The starting design was a 126-residue nanobody (VHH) against a transcriptional regulator, of which the target sequence may represent a single domain. All structures and binding effects here were computed rather than measured, so experiments might show something different.

Target sequence: MEKQEIKDLLEIIDQQVSSSILGGMHEKYDELEQLGYIEIHKGAVQHSASLTAAGLAHLEELRHHSV

Starting binder: QVQLVESGGGLVQAGGSLRLSCAASGRTSRILLVGWFRQAPGKEREIVGAILWATGASYYADSVRGRVTISRDYAQNTVYLQMNSLKPEDTAVYYCAAIVLRRERPSSGEIKFDYWGQGTQVTVSS

Here is the predicted structure of the unmutated complex.
Amino acid sequence: MEKQEIKDLLEIIDQQVSSSILGGMHEKYDELEQLGYIEIHKGAVQHSASLTAAGLAHLEELRHHSV
Amino acid sequence: QVQLVESGGGLVQAGGSLRLSCAASGRTSRILLVGWFRQAPGKEREIVGAILWATGASYYADSVRGRVTISRDYAQNTVYLQMNSLKPEDTAVYYCAAIVLRRERPSSGEIKFDYWGQGTQVTVSS
């Protein structure tokens, strides 16, 4: 996954703190979880996601390099 | 601050194709993602797919995978939904919606689209 895609997905998760179910995005969210950037919270109907400390730190790093 | 207008809906026969457009105006530089949704009569609104604005990376619901393509024209601030092999079950009002970069978190914590178009009707005859 490219840096710009990671940044945009982490921005969305950070500002909305919600489920990954956007038309098959689950594969990309699984990749972010494997990288340690997000935690997936399984719900009965929908899953949700939140940034880990490592995910937030990585997002801040990406924000600084995106000037 | 972002306005979205769908176009391209209409009547099409089963097996046919249709391209919908979503023209964005206003503060479009803040758009992170554009999604396409549909709502059939008597049913809940459902996602069709989405596209990340900066990269063009696109994502699709399983129900339409392989039959639709989402693309964008960055210069014209327009997102397209190309639908092929249309079925009567695809009959719905189609909406585009945008997630924009904010300075503040939404209070609910659910994924919320910030701006919505008015919708365009697609009718697939058998």

Residues are numbered sequentially along each chain, not by an antibody scheme. The binder covered a helix of the target and the loop following it. On the helix, binder L32 and L33 in CDR1 lay against target I12, binder L52 in CDR2 against target E5, D8 and L9, and binder A54 and T55 against target Q4. Binder Y59 bridged target E5 and the helical residues M25 and K28. CDR3 followed the target from D14 to L22, with a salt bridge to D14 and backbone hydrogen bonds to Q15 and Q16. Framework residues I47 and Y60 met target L22 and G24.

## Mutant 1: S107K

Binder S107 in CDR3 had no steady contact with the target. With S107K, the binder was predicted to bind as before. The lysine rested on target Q15, while binder I111 lost its contact with target S18. The starting design remained the parent, meaning the best design so far and the basis of the next mutant.

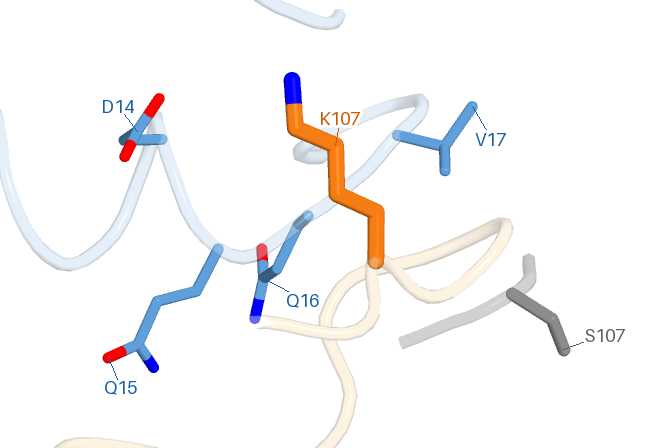
S107K near target D14, Q15, Q16 and V17, with the old binder laid onto the new pose, the old side chain in gray, the new one in orange and target residues in blue. These views use one predicted model apiece and draw its polar contacts as dashes; the discussion ignores those that don't recur across predictions.

## Mutant 2: Y59N, V100E, G109Q

Binder Y59 in CDR2 hydrogen-bonded to target E5 and lay against M25 and K28. In CDR3, the V100 backbone bonded to target Q15, and G109 grazed target V17. The variant showed greatly reduced predicted binding and was dropped. It could not be placed reliably on the target. Losing the aromatic ring or adding negative charge near an acidic helix may have hurt, but no edit was isolated.

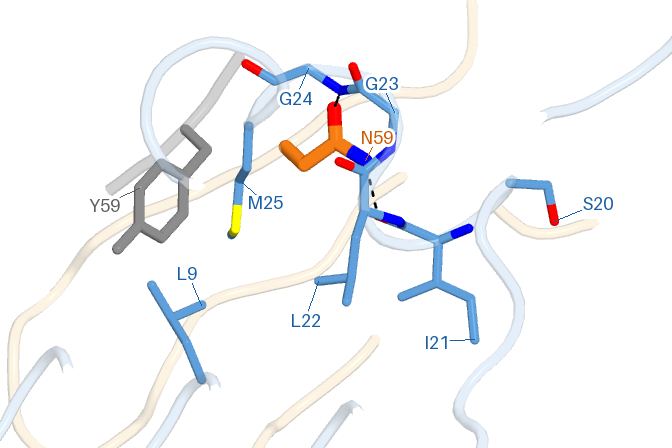
Y59N with target L9 and the stretch from S20 to M25.

## Mutant 3: G109P

Binder G109 in CDR3 only brushed target V17. G109P was predicted to make the binder neither tighter nor looser, and the parent stayed. The proline skimmed target S18, S19 and S20, binder R105 gained packing against target D14, and binder I111 left target S18. The loop apparently tolerated a stiffer residue here.

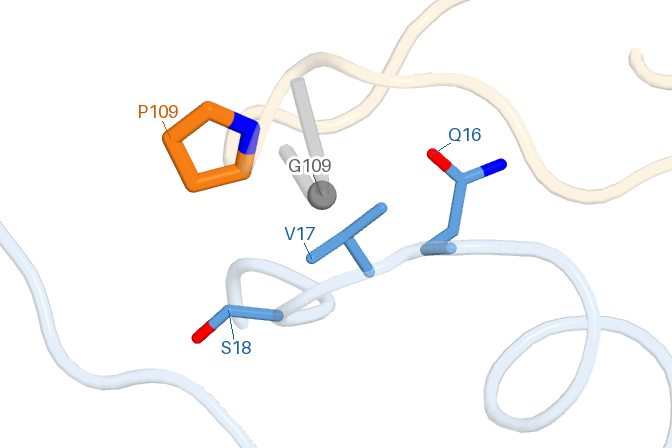
G109P beside target Q16, V17 and S18.

## Mutant 4: Y59H, P106N, E110Y

Binder Y59 spanned target E5, M25 and K28. In CDR3, P106 lay against target Q15 and Q16, and E110 lightly touched target Q16 and V17. The computed call was weakened binding, so the parent was kept. Binder H59 met target G24, M25 and K28 but lacked the hydrogen bond to E5. Binder N106 made a backbone bond with target Q15, and Y110 grazed target Q16 and S19. Binder T55 gained target E5, while binder L52 lost target D8. Histidine may have been too short to bridge as tyrosine did, although the other edits could have contributed.

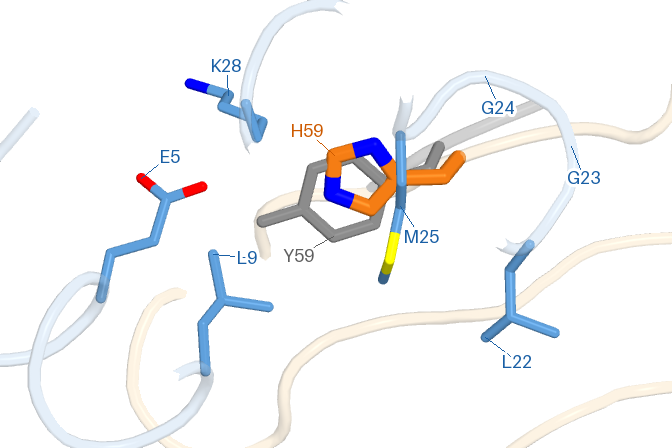
Y59H among target E5, L9, G24, M25 and K28.

## Mutant 5: Y59T, L101H, I111L

Binder Y59 contacted target E5, M25 and K28. In CDR3, L101 grazed target E11 and Q15, and I111 rested on target S18, S19 and L22. With these edits, the binder was expected to bind less readily, and they were discarded. No dependable pose emerged to explain why. All three mutants lacking Y59 had fared worse, which suggested that the tyrosine mattered, though each carried other edits.

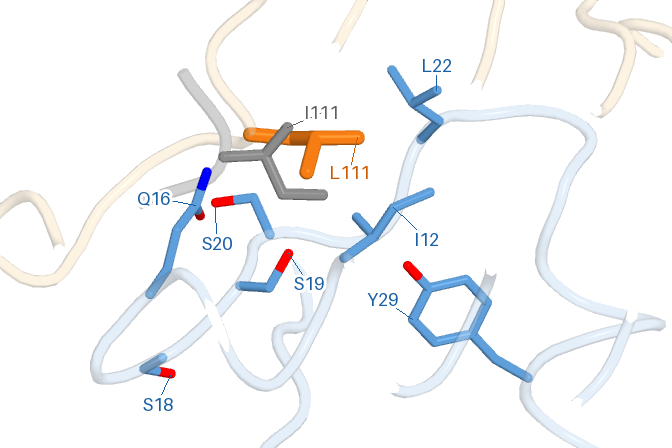
I111L with target I12, Q16, S18, S19, S20 and L22.

## Mutant 6: S108G

Binder S108 in CDR3 made no lasting target contact. The S108G variant showed unchanged predicted binding and was not kept. Glycine made no steady contact either, so removing the side chain probably cost the interface little.

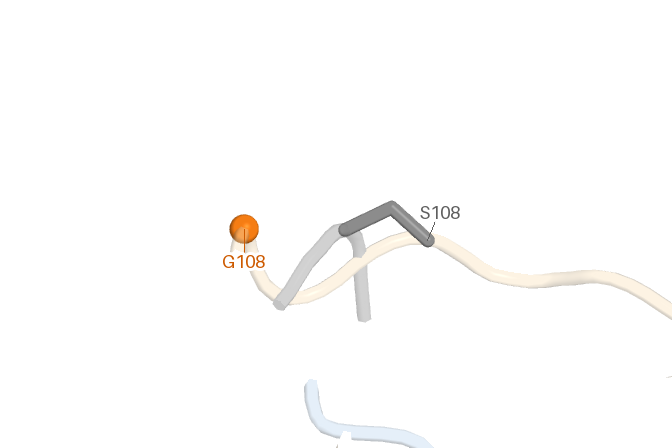
S108G, with no target residue near enough to be drawn.

## Mutant 7: L32H

Binder L32 in CDR1 sat against target I12. L32H was predicted to make a far looser binder than the parent and was rejected. Its pose was too uncertain to assign contacts, but this edit stood alone, so the loss belonged to it. A polar imidazole was probably a poor partner for the nonpolar isoleucine that leucine had covered.

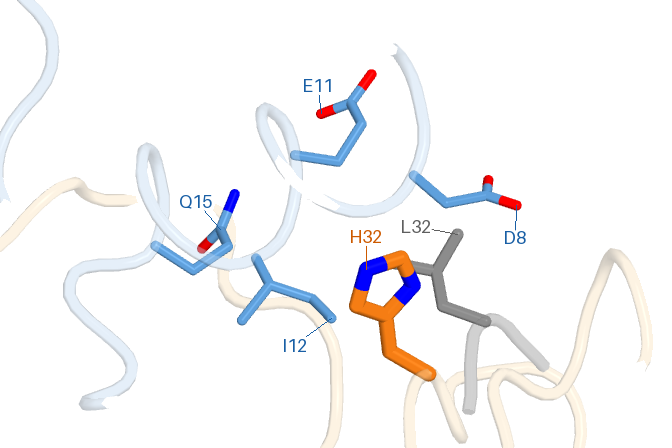
L32H with target D8, E11, I12 and Q15.

## Mutant 8: L101Q

Binder L101 in CDR3 made glancing contact with target E11 and Q15. The computed call for L101Q was unchanged binding, and the parent stood. Glutamine formed a hydrogen bond to target E11. At the rim of an interface, such a bond often just replaces one with water, which may explain the lack of gain.

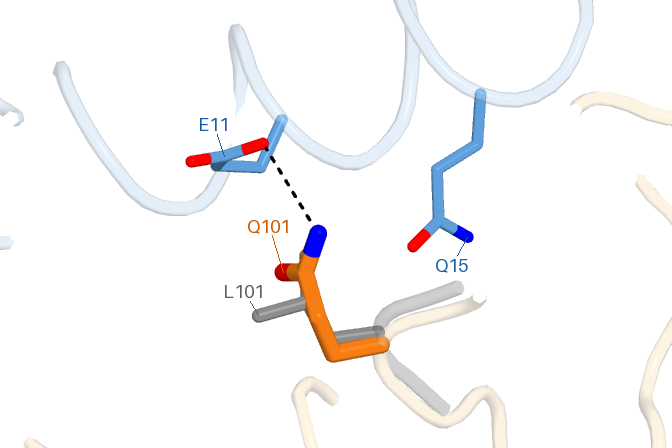
L101Q beside target E11 and Q15.

## Mutant 9: T55A

Binder T55 in CDR2 leaned on target Q4. With T55A, the binder was predicted to bind more readily, and this mutant became the parent. Alanine touched both target Q4 and E5, and its backbone hydrogen-bonded to target D8, although binder I111 lost target S18. Removing the branched side chain probably let CDR2 settle closer to the helix.

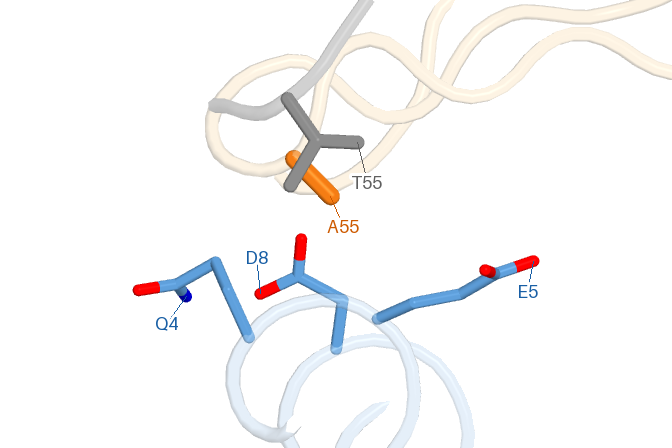
T55A against target Q4, E5 and D8.

## Mutant 10: S108G

In the parent carrying A55, binder S108 still had no steady partner. The S108G variant showed about the same modelled binding and was set aside. Glycine brushed target V17, apparently too lightly to matter.

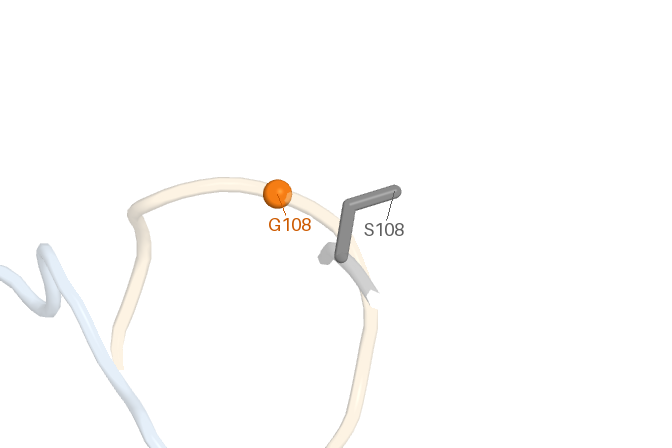
S108G with the old binder laid onto the new pose and no target residue close enough to draw.

## Mutant 11: S107K

Binder S107 likewise lacked a stable target contact. S107K was expected to leave the binder neither tighter nor looser, so the parent stayed. Lysine only skimmed target V17 and formed no salt bridge, which suggested that its charge went unused.

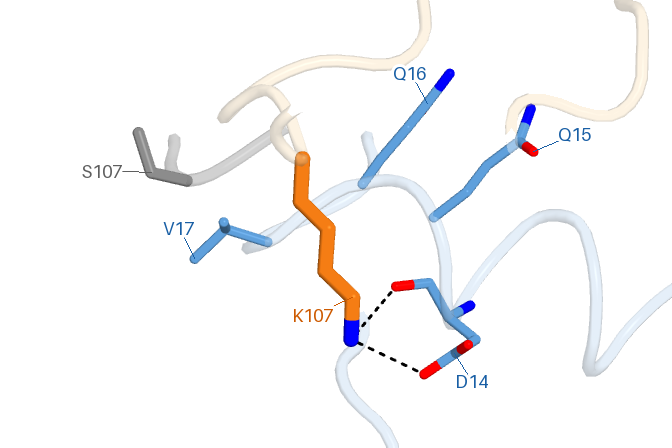
S107K near target D14 to V17, with the old binder laid onto the new pose.

## Mutant 12: A54N, R103T, P106Y

Binder A54 in CDR2 lay against target Q4. In CDR3, R103 had no steady contact, and P106 only grazed target Q15 in this parent. The computed call was improved binding, and all three edits joined T55A in the new parent.

Binder N54 still met target Q4, and T103 stayed unengaged. Binder Y106 formed backbone-to-backbone hydrogen bonds with target Q15 and V17 and packed against Q16. Binder R105 gained contact with target V17, and the backbones of binder G109 and I111 bonded to target S20, while I111 gave up packing against target S19 and S20. Proline has no backbone NH and restricts the chain, so replacing it may have let CDR3 pair more fully with the target loop. No mutant separated that effect from the other two edits.

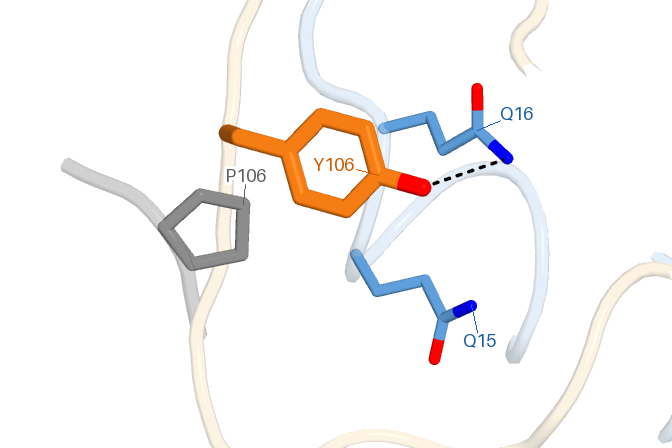
P106Y beside target Q15 and Q16.

## Mutant 13: L33A, S107M, I111T

Binder L33 in CDR1 covered target I12. In CDR3, S107 grazed target V17, while I111 lay on target L22 and bonded through its backbone to S20. So edited, the binder was predicted to bind far less readily, and the parent was retained. Binder A33 hardly reached target I12, and T111 met target Q16 instead of its former partners. Binder M107 and I99 gained packing against target V17 and I12, respectively, but binder R105 and Y106 lost their links to V17, and G109 its bond to target S20. Shrinking two nonpolar side chains plausibly loosened both the packing and the loop pairing.

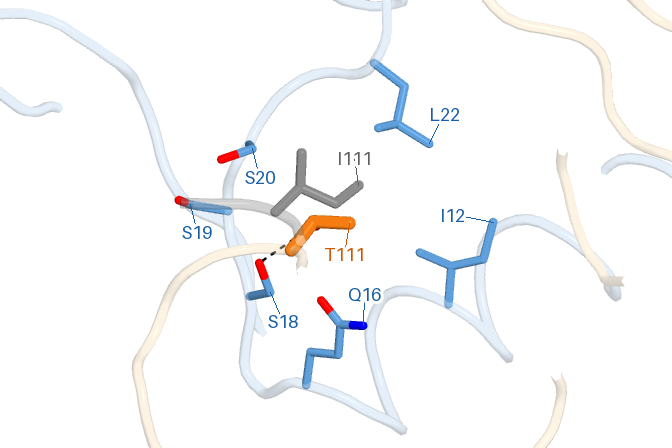
I111T among target I12, Q16, S18, S19, S20 and L22.

## Mutant 14: A55K, R102Y, E104F

Binder A55 fitted against target Q4 and E5, its backbone bonded to D8. In CDR3, the R102 backbone bonded to target Q15, which binder E104 brushed. The variant showed sharply reduced predicted binding and was dropped. Binder K55 kept target Q4 and formed a salt bridge with target E2, but lost E5 and D8. Binder Y102 and F104 retained the earlier contacts, while binder N54, R105 and I111 lost links to target Q4, V17 and S20, respectively. The long lysine may have undone the close fit of alanine, though it was not tested alone.

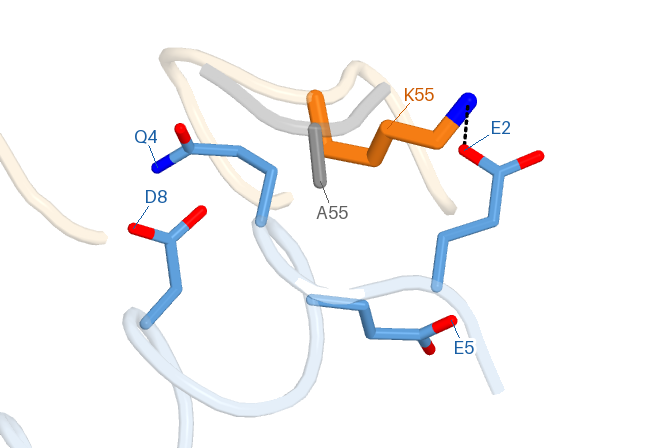
A55K with target E2, Q4, E5 and D8.

## Mutant 15: L33M, S107K, K112R

Binder L33 rested on target I12, S107 skimmed target V17, and the K112 backbone in CDR3 bonded to target Q16. Together the edits were predicted to make a looser binder, and none was kept. Binder M33 reached target M25 as well as I12, and K107 and R112 preserved the old contacts. However, binder R105 lost its bond to the target D14 backbone, and both R105 and Y106 lost their hold on target V17. Poorer loop pairing may have outweighed the extra packing, but the edit responsible was unclear.

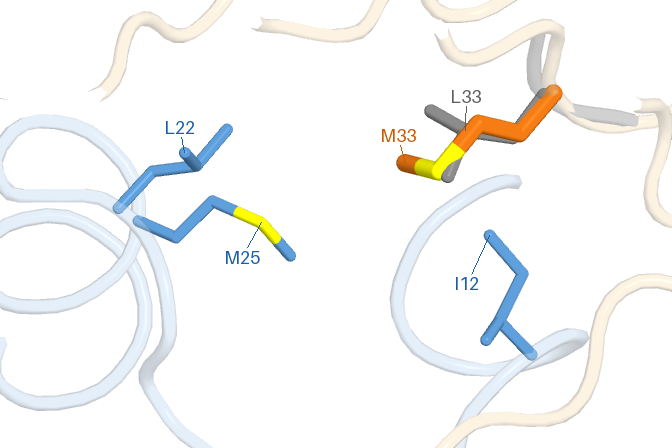
L33M with target I12, L22 and M25.

## Mutant 16: S108G

Binder S108 had no steady contact in this parent either. The computed call for S108G was unchanged binding, and the parent remained. Glycine now made a backbone-to-backbone hydrogen bond with target V17, a gain perhaps offset by the cost of ordering a more flexible loop.

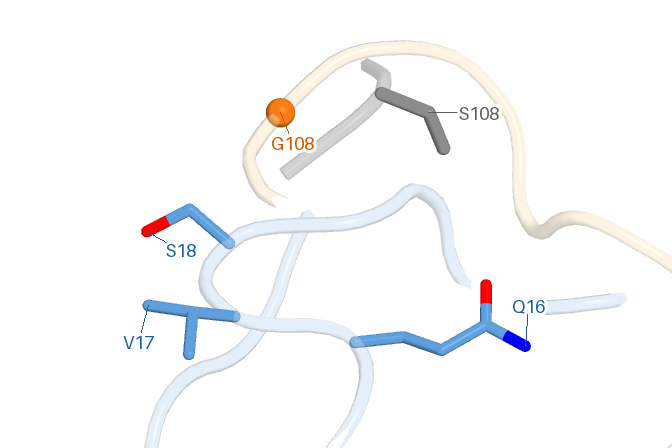
S108G beside target Q16, V17 and S18.

## Mutant 17: L32Y, L101D, R105Y

Binder L32 lay against target E11 and I12, and L101 grazed target E11 and Q15. Binder R105 formed a salt bridge with target D14, bonded to its backbone and packed along target D14, Q15 and V17. With these edits, the binder was expected to bind far less readily, and they were rejected. No trustworthy pose was found. Crowding at binder position 32, an aspartate near target E11 and loss of the salt bridge were all possible causes.

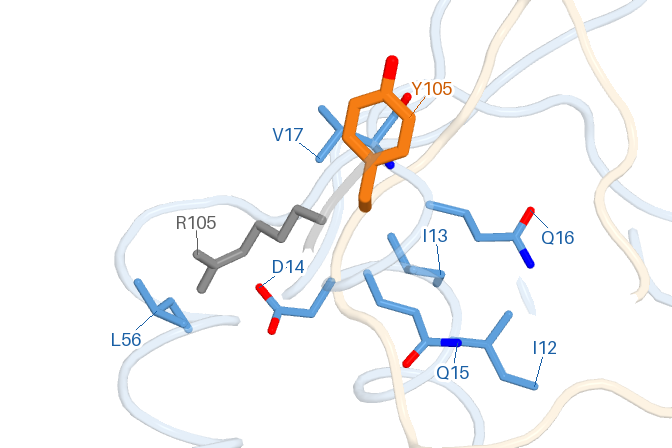
R105Y near target I12 to V17 and L56, with the variant laid onto the earlier design's pose.

## The resulting design

The best design overall was mutant 12, carrying A54N, T55A, R103T and P106Y. Its predicted binding was far better than that of the start, and its interface was modelled with confidence.

Final binder: QVQLVESGGGLVQAGGSLRLSCAASGRTSRILLVGWFRQAPGKEREIVGAILWNAGASYYADSVRGRVTISRDYAQNTVYLQMNSLKPEDTAVYYCAAIVLRTERYSSGEIKFDYWGQGTQVTVSS

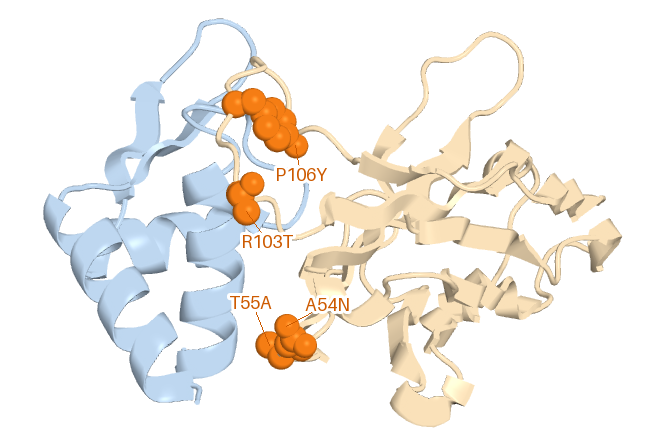
The whole final complex, with the target in pale blue, the binder in pale orange and the side chains that differ from the start as orange spheres.

## What this target wanted

Along the target helix, the predictions favored leucines at binder positions 32 and 33 over target I12, and a small alanine at 55 that allowed a backbone bond to target D8. Binder L52 packed here too but was never varied. Tyrosine appeared preferred at binder position 59, joining target E5 to M25 and K28.

Along the target loop, they favored a CDR3 whose backbone could bond with target Q15, Q16, V17 and S20. The best design had tyrosine in place of proline at 106, arginine at 105 facing target D14, and nonpolar I111 and F113 over target L22. Single edits at binder positions 101, 107, 108 and 109 made little predicted difference, even when they added a hydrogen bond.

The clearest thing to avoid was histidine at binder position 32. With less certainty, since the edits came in groups, the predictions also disfavored tyrosine at 32, a long side chain at 55, and replacing binder L33, Y59, R105 or I111.